# Editing a Nanobody Against a Bacterial Hsp90 Activator-like Domain

The target was a bacterial activator of Hsp90 ATPase homologue 1/2-like C-terminal domain-containing protein, and the binder was a nanobody. Every structure and every effect described here was computed by a model that predicts and judges the interface; none was measured. Residues are numbered sequentially along each chain.

Target sequence: MDISKTYDLPFAASVVFAAWVSPRSVISPATRIEVDPRPGGKMRVFVDHPGGTDSTNGNFLEFVTNERLRYTWEWNNDGEETEITVDFGKTDIGTRIILTHIGFQKDTSRDMHDAGWDSYVAGLTELLQSSED

Starting nanobody, the first incumbent: QVQLQESGGGLVQPGGSLRLSCAASGSIFRIDTTGWYRQTPGNQRELVATITSDGSTNYADSLKGRFTISRENAENTVYLQMNSLKPEDTAIYYCKYEVPFFTPRPYEYWGQGTQVTVSS

This is the structural model for those sequences.
């Protein structure tokens, strides 16, 4: 049960990478990001909603600035620890992201994360287009 | 925080029409499924209609043909056109947005509701 996605963004790889690991890149429905952007650092996303707060636990396993991230990903300590790999490839017009997300135990969890990646990348694109200053 | 607000409700005579709309405050980058639900006192919310981002619709069987759901993706707005209204359509109407995220489940946002009253 794996996710494999390719996105082409019209921004430099350094810009896309920096935004991916920035605590300021808060994309709805996320409400807060905590990130220690280094090998072994934590990556946490928080979502406040009427039923409470959901959050991830994760740590970077690979951190190659502007090129590659690999990190763990688990919501609410629910026992479904997954692993995300993101390659940031330079293109003539920007960046090609190759994303894989593995380790899902439930098809419903995989399918929701699959749709969620499209939402995240759309939000990141909008954020970068508006972050000119 | 994302919040939804319905509008277009009110008092109408039997056989009349109303058009409800639902708009979001706050930033929403993607919406998968949107829908309308209604609730009468002492009962649970019941489905009226849903529409996906690609335009696929689903209606409660008893309402098909009288109500039409539509959406404007550029503005993240959903509409419910209600025709041939009957007293039994009197209810509070709520919109719901399902927002996908890289989580095990979608996030659901509900509006505050708008009253529709059909009376002679």
């Amino acid at each position: 049960m794996d996710i494999s996605k390719t996105y082409d963004l019209p921004f430099a790889a350094s810009v896309v990478f920096a935004a991916w690991v920035s605590p300021r890149s808060v994309i709805s429905p996320a409400t807060r990001i905590e990130v220690d952007p280094r090998p072994g650092g934590k990556m946490r996303v928080f979502v406040d909603h009427p039923g409470g707060t959901d959050s991830t636990n994760g740590n970077f396993l690979e951190f190659v600035t502007n090129e590659r991230l690999r990190y763990t990903w688990e919501w609410n300590n629910d026992g479904e620890e997954t692993e995300i790999t993101v390659d940031f490839g330079k293109t003539d017009i920007g960046t090609r992201i190759i994303l894989t997300h593995i380790g899902f135990q439930k098809d419903t969890s995989r399918d929701m994360h699959d749709a969620g990646w499209d939402s995240y990348v759309a939000g990141l694109t909008e954020l970068l287009q508006s972050s000119e200053d | 925080q994302v919040q939804l607000q319905e509008s277009g409700g009110g008092l109408v005579q039997p056989g009349g029409s109303l058009r409800l709309s639902c708009a979001a405050s706050g930033s929403i980058f993607r919406i998968d499924t949107t829908g309308w639900y209604r609730q009468t006192p002492g009962n649970q919310r019941e489905l009226v209609a849903t529409i996906t981002s690609d335009g696929s619709t689903n209606y409660a069987d008893s309402l098909k043909g009288r109500f039409t759901i539509s959406r404007e993706n550029a503005e993240n707005t959903v509409y419910l056109q209600m025709n041939s209204l009957k007293p039994e359509d009197t209810a509070i109407y709520y919109c719901k947005y399902e927002v996908p995220f890289f989580t095990p489940r979608p996030y659901e946002y509900w509006g505050q509701g708008t009253q529709v009253t059909v009376s002679s």

## 1. p.Phe101Leu

The first mutant carried p.Phe101Leu, in the binder's CDR3 loop, and was predicted to bind much worse. Phe101 had packed against the target's Pro29, Ala30, Val45, Val47 and Trp75, a largely hydrophobic surface. Leu101 could not be placed with confidence. Leucine is also hydrophobic, but it is smaller and not aromatic, so it probably filled this site less well. The incumbent stayed.

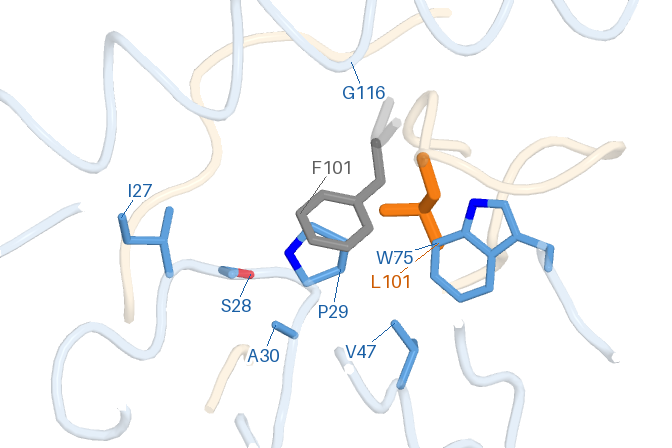
Close-up of p.Phe101Leu, with the old side chain in gray, the new one in orange and target residues including Pro29, Val47 and Trp75 in blue. Only one of the repeated predictions is pictured each time, with dashes for its possible hydrogen bonds; the text counts only contacts that most of the models share.

## 2. p.Arg30His and p.Tyr107Trp

This mutant paired p.Arg30His in CDR1 with p.Tyr107Trp in CDR3, and the pair was predicted to impair binding. Arg30 had packed on the target's Ser119, while Tyr107 had packed on Pro29 and Val47 and hydrogen-bonded to Asp54. Neither replacement had a reliable modelled position. Tryptophan lacks tyrosine's hydroxyl, which may have cost the Asp54 contact, but the two edits were not separated. The incumbent stayed.

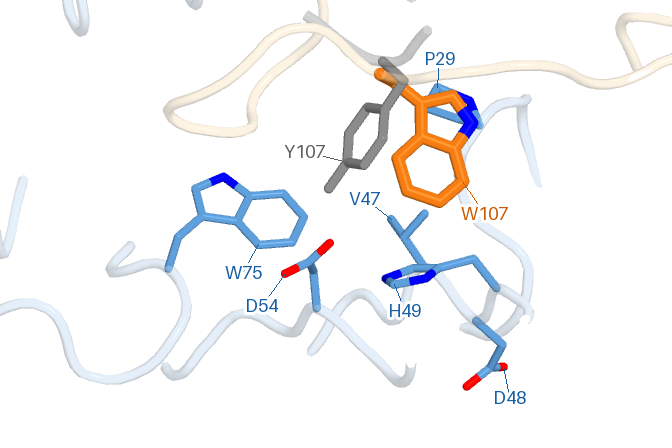
Close-up of p.Tyr107Trp, with target residues including Pro29, Val47 and Asp54.

## 3. p.Phe102Pro

Next came p.Phe102Pro, in CDR3, and this mutant came out ahead in the prediction. The backbone at 102 kept its hydrogen bonds to the target's Trp73, Trp75 and His113. Pro102 still packed on Trp73, Trp117 and Tyr120, exchanging His113 for Gly116, while neighboring Phe101 gained Ser28 and Tyr120 but lost Val47. A compact, rigid proline may have suited this aromatic surface better than a bulky phenylalanine. Pro102 was carried forward in the new incumbent.

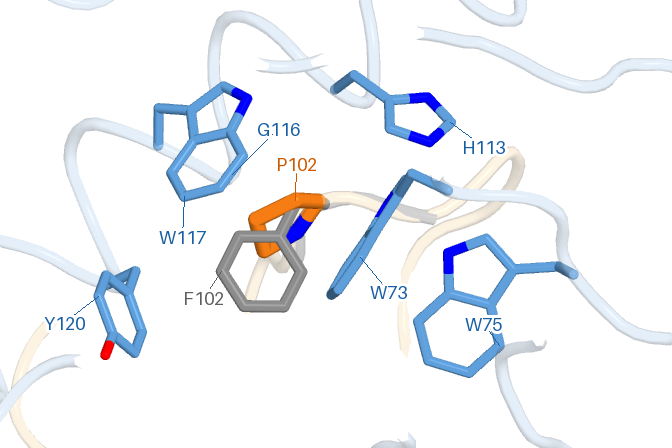
Close-up of p.Phe102Pro, with target residues including Trp73, Gly116, Trp117 and Tyr120.

## 4. p.Ile31Phe

The edit p.Ile31Phe, in CDR1, left predicted binding about level. Neither Ile31 nor Phe31 made a steady contact with the target, so the extra aromatic bulk apparently had nothing to press against in this context. The incumbent kept Ile31.

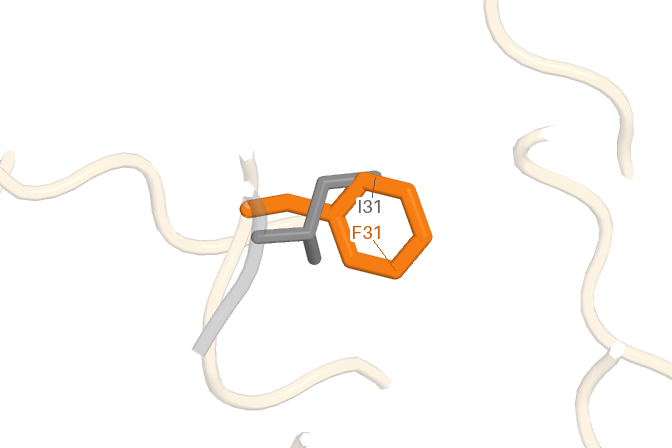
Close-up of p.Ile31Phe, with no target residue close enough to be drawn.

## 5. p.Thr103Pro

With p.Thr103Pro, in the middle of CDR3, the modelled interaction became much weaker. Thr103 had packed on the target's Trp75, and its backbone had hydrogen-bonded to His113. The model gave Pro103 no dependable placement. Proline restricts the backbone, which may have disturbed that hydrogen bond, even though proline had been accepted one position earlier. Thr103 remained in the incumbent.

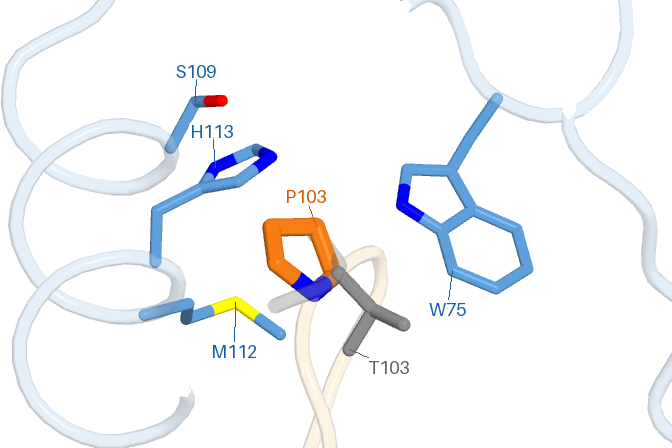
Close-up of p.Thr103Pro, with target residues including Trp75 and His113.

## 6. p.Pro100Thr

The mutant p.Pro100Thr, near the start of the CDR3 contact region, was computed to be neither clearly favorable nor unfavorable. Pro100 had packed on the target's Ala115 and Ser119 and hydrogen-bonded to Ser119 through its backbone. Thr100 lost the packing but kept a hydrogen bond to Ser119, which a small polar residue can readily do. Nearby, Asp32 gained a hydrogen bond to Ser119, and Phe101 lost Ser28. The incumbent kept Pro100.

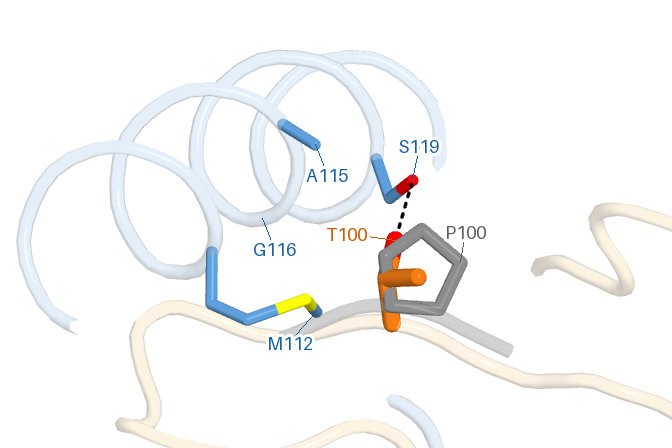
Close-up of p.Pro100Thr, with target residues including Ala115 and Ser119.

## 7. p.Pro100Ser and p.Phe101Tyr

Two adjacent CDR3 edits, p.Pro100Ser and p.Phe101Tyr, were tried together, and the mutant fell far behind in the prediction. In the incumbent, Phe101 packed on the target's Ser28, Pro29, Ala30, Val45, Trp75 and Tyr120. Neither new residue settled into a trustworthy pose. Tyrosine keeps the aromatic ring but adds a polar hydroxyl, which may have been unwelcome in such a hydrophobic site. The share owed to Ser100 is unknown. Both edits were dropped.

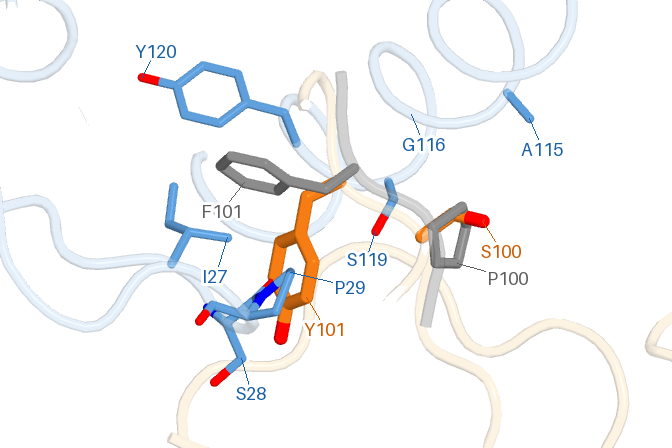
Close-up of p.Phe101Tyr and p.Pro100Ser, laid onto the earlier design's pose, with target residues including Pro29, Ala115 and Ser119.

## 8. p.Pro104Tyr

The edit p.Pro104Tyr, also in CDR3, brought no real change in predicted binding. Pro104 had packed on the target's Trp75 and His113; Tyr104 kept Trp75, lost His113 and hydrogen-bonded to Asn76. Arg105 gained a hydrogen bond to His49, but Pro100, Phe101 and Pro102 each lost a packing contact. These gains and losses may have roughly cancelled. Pro104 stayed in the incumbent.

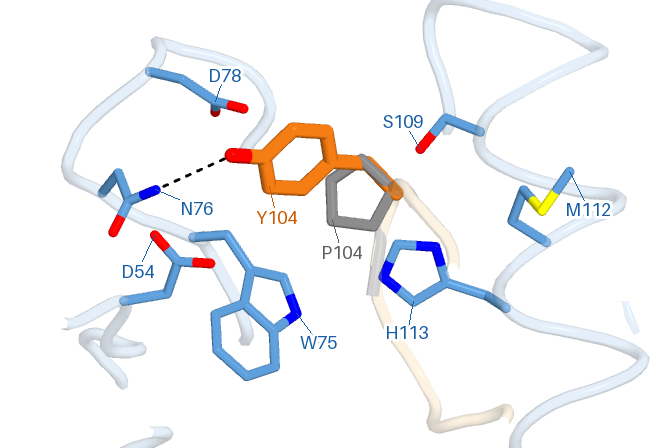
Close-up of p.Pro104Tyr, with target residues including Trp75, Asn76 and His113.

## 9. p.Phe101Leu and p.Pro102Leu

Here p.Phe101Leu returned, joined by p.Pro102Leu, and the mutant was predicted to bind far worse. Neither leucine had a confident position among the target residues that Phe101 and Pro102 had contacted. The aromatic ring at 101 was again missing, and its loss alone had been severe in the starting design. That probably contributed, though the effect of Leu102 was not isolated. The incumbent stood.

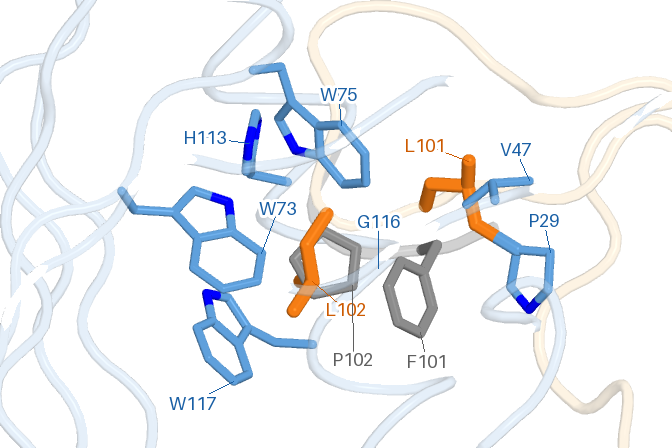
Close-up of p.Pro102Leu and p.Phe101Leu, with target residues including Pro29, Trp75 and Trp117.

## 10. p.Arg30Gly and p.Thr103Val

This mutant combined p.Arg30Gly in CDR1 with p.Thr103Val in CDR3, and the pair was computed to be strongly unfavorable. Arg30 had packed on the target's Asp118 and Ser119; Gly30, with no side chain, made only slight contact with Ser119. Val103 kept both the packing on Trp75 and the backbone hydrogen bond to His113. The listed contacts do not account for so large a drop, and neither edit can be singled out. Both were discarded.

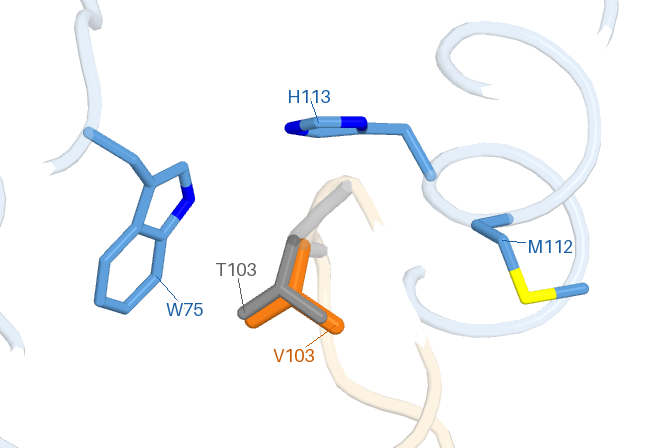
Close-up of p.Thr103Val, with target residues Trp75, Met112 and His113.

## 11. p.Val99Leu

The conservative edit p.Val99Leu, at the edge of the CDR3 contacts, scarcely altered the prediction. Val99 had made only marginal contact with the target's Ser28, Pro29 and Ser119, and Leu99 made equally faint contact with the first two. One more hydrophobic carbon probably mattered little at so loose a position. The incumbent kept Val99.

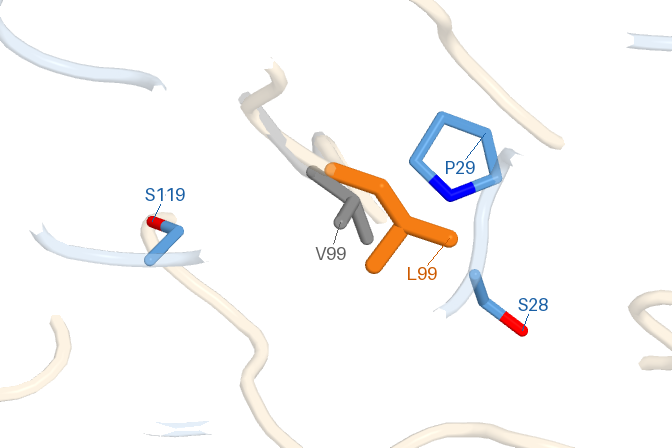
Close-up of p.Val99Leu, with target residues Ser28, Pro29 and Ser119.

## 12. p.Phe101Asn and p.Pro102Asn

Both central CDR3 residues became asparagine in this mutant, p.Phe101Asn with p.Pro102Asn, and its modelled interaction was much weaker. The model was unsure where either asparagine belonged. Small polar side chains were probably a poor match for a surface lined by the target's Pro29, Val45, Trp73, Trp75 and Trp117. The two edits were not tested apart, so the loss cannot be divided between them. The incumbent was unchanged.

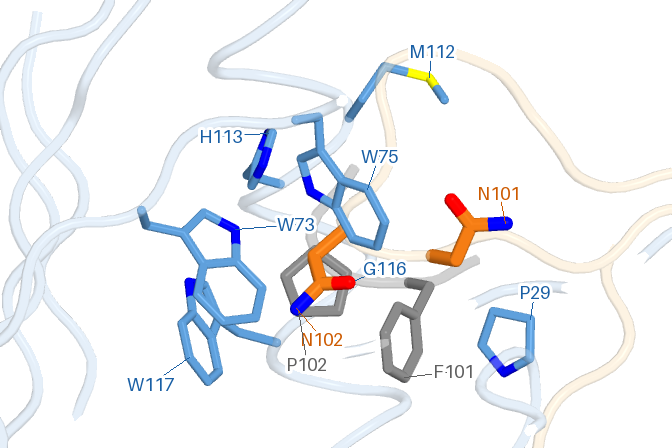
Close-up of p.Pro102Asn and p.Phe101Asn, with target residues including Pro29, Trp73, Trp75 and Trp117.

## 13. p.Ile31Phe and p.Pro106Thr

The CDR1 edit p.Ile31Phe reappeared, now with p.Pro106Thr in CDR3, and together they were predicted to improve binding. Phe31 still had no steady target contact, and Thr106 touched the target's Met112 more lightly than Pro106 had. Elsewhere, Arg30 moved from Ser119 to a salt bridge with Glu126, an attraction of opposite charges that may have helped. Since p.Ile31Phe alone had been neutral in this same background, the gain depended on p.Pro106Thr or on the combination. Phe31 and Thr106 both entered the new incumbent.

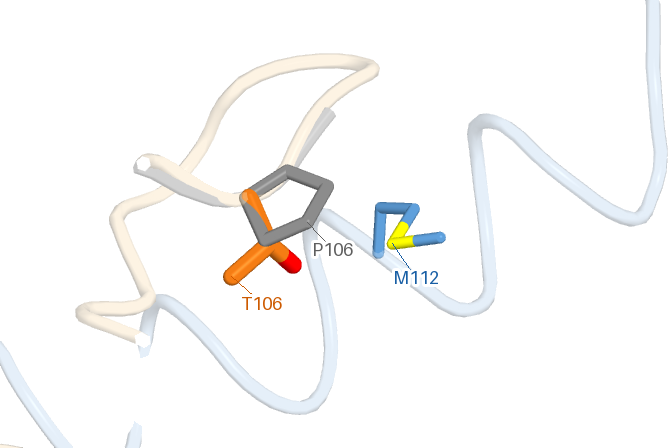
Close-up of p.Pro106Thr, with the target's Met112.

## 14. p.Asp32Ser

A single CDR1 edit, p.Asp32Ser, was computed to be favorable. Neither Asp32 nor Ser32 held a steady target contact, but the surrounding loop changed. Phe31 now packed on the target's Asp118 and Ser119, and Ser27 hydrogen-bonded to Glu126, while Arg30 lost its salt bridge with Glu126. Removing a negative charge near the acidic Asp118 and Glu126 may have eased repulsion. Ser32 joined Pro102, Phe31 and Thr106 in the new incumbent.

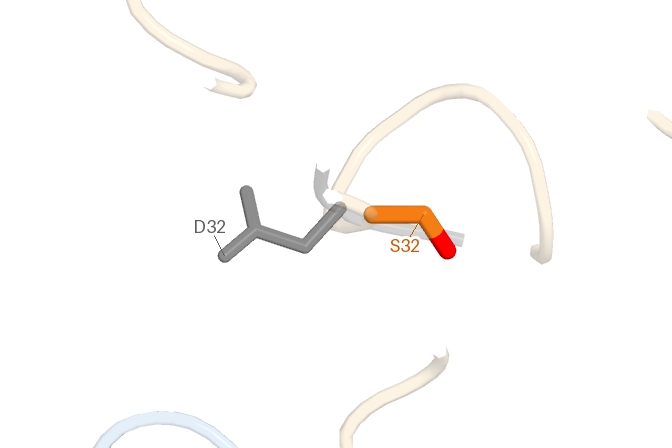
Close-up of p.Asp32Ser, with no target residue close enough to be drawn.

## 15. p.Thr103Ser

The mutant p.Thr103Ser, in CDR3, finished about even with the incumbent in the prediction. Ser103 preserved the packing on the target's Trp75 and the backbone hydrogen bonds to His113. Serine is threonine without a methyl group, so this small trim was apparently tolerated despite a few contacts lost at neighboring residues. Thr103 was retained.

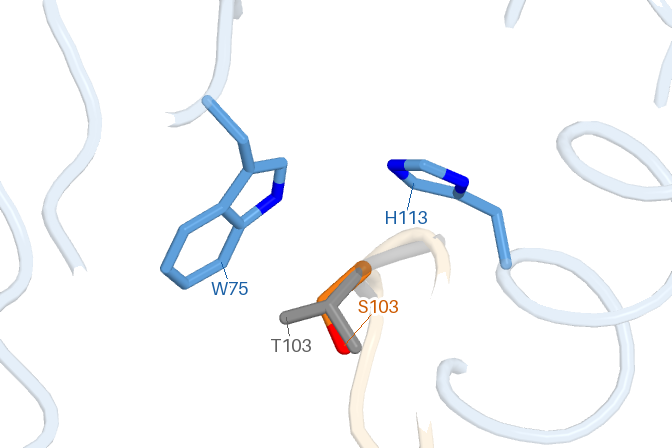
Close-up of p.Thr103Ser, with target residues Trp75 and His113.

## 16. p.Phe31Lys

With p.Phe31Lys, in CDR1, the mutant was predicted to bind worse. Phe31 had packed on the target's Asp118, Ser119 and Ala122; Lys31 kept only Ser119. A positive charge near Asp118 might have seemed attractive, but it probably did not make up for the lost aromatic packing. Phe31 stayed.

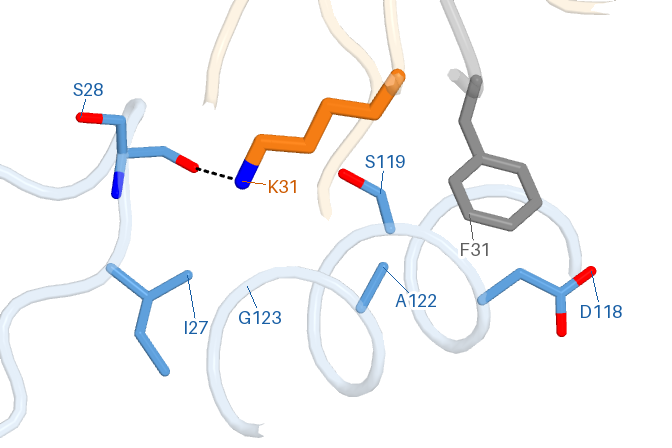
Close-up of p.Phe31Lys, with target residues including Asp118, Ser119 and Ala122.

## 17. p.Glu98Asp

The edit p.Glu98Asp, at the base of CDR3, made no notable difference to the modelled interaction. Neither residue held a steady target contact, and the negative charge was unchanged, so a flat result was unsurprising. The incumbent kept Glu98.

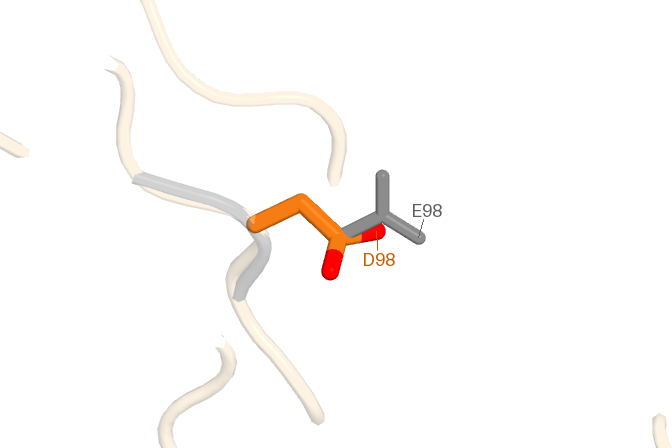
Close-up of p.Glu98Asp, with no target residue close enough to be drawn.

## 18. p.Ser56Arg

The edit p.Ser56Arg placed a long, positively charged side chain in CDR2, and predicted binding remained about the same. Neither Ser56 nor Arg56 made a steady target contact, so the new charge probably had no partner within reach. Ser56 was kept.

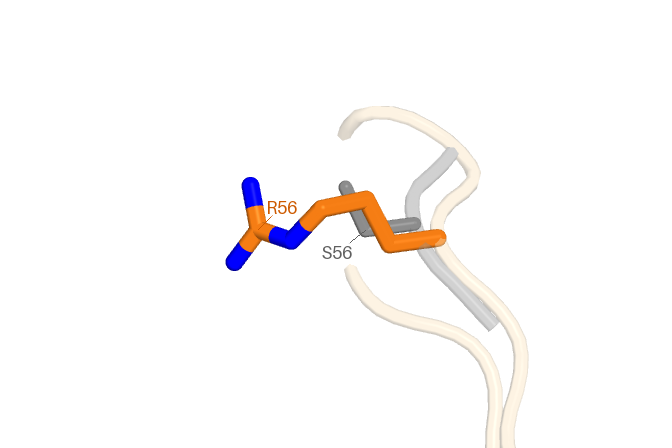
Close-up of p.Ser56Arg, with no target residue close enough to be drawn.

## The overall best

The best design was the mutant from trial 14, carrying p.Phe102Pro, p.Ile31Phe, p.Pro106Thr and p.Asp32Ser. It was predicted to bind far better than the starting nanobody.

Final nanobody: QVQLQESGGGLVQPGGSLRLSCAASGSIFRFSTTGWYRQTPGNQRELVATITSDGSTNYADSLKGRFTISRENAENTVYLQMNSLKPEDTAIYYCKYEVPFPTPRTYEYWGQGTQVTVSS

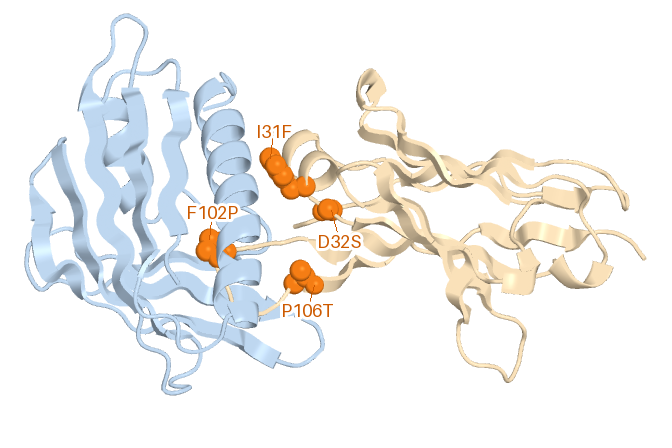
The whole final complex, with the target in pale blue, the binder in pale orange and the side chains that differ from the start as orange spheres.

## What this target wants from a binder

The predictions favored a CDR3 loop that carried most of the interface. At its center, position 101 called for phenylalanine, facing the target's Pro29, Ala30, Val45 and Trp75. Leucine alone was much worse, and the tyrosine and asparagine mutants also failed, though only alongside other edits. At 102, compact proline was favored over phenylalanine; leucine and asparagine were never tested there alone.

Position 103 favored a small residue that kept its backbone bonded to His113: threonine or serine served, while proline was strongly disfavored. Valine's effect remained unresolved. Positions 100 and 104 were more forgiving, accepting threonine and tyrosine respectively. Arg105, in a salt bridge with Asp54, and Tyr107, packed on Pro29 and hydrogen-bonded to Asp54, looked worth keeping, but Arg105 was never varied and Tyr107 only in a pair. Threonine at 106 arrived with Phe31, so its own value was uncertain.

In CDR1, the final context favored aromatic phenylalanine over lysine at 31, beside Asp118, Ser119 and Ala122, and serine over aspartate at 32. The predictions advised against shrinking or adding polarity at 101, stiffening 103, or placing needless negative charge near Asp118 and Glu126. Edits without steady contacts, such as those at 56 and 98, offered little.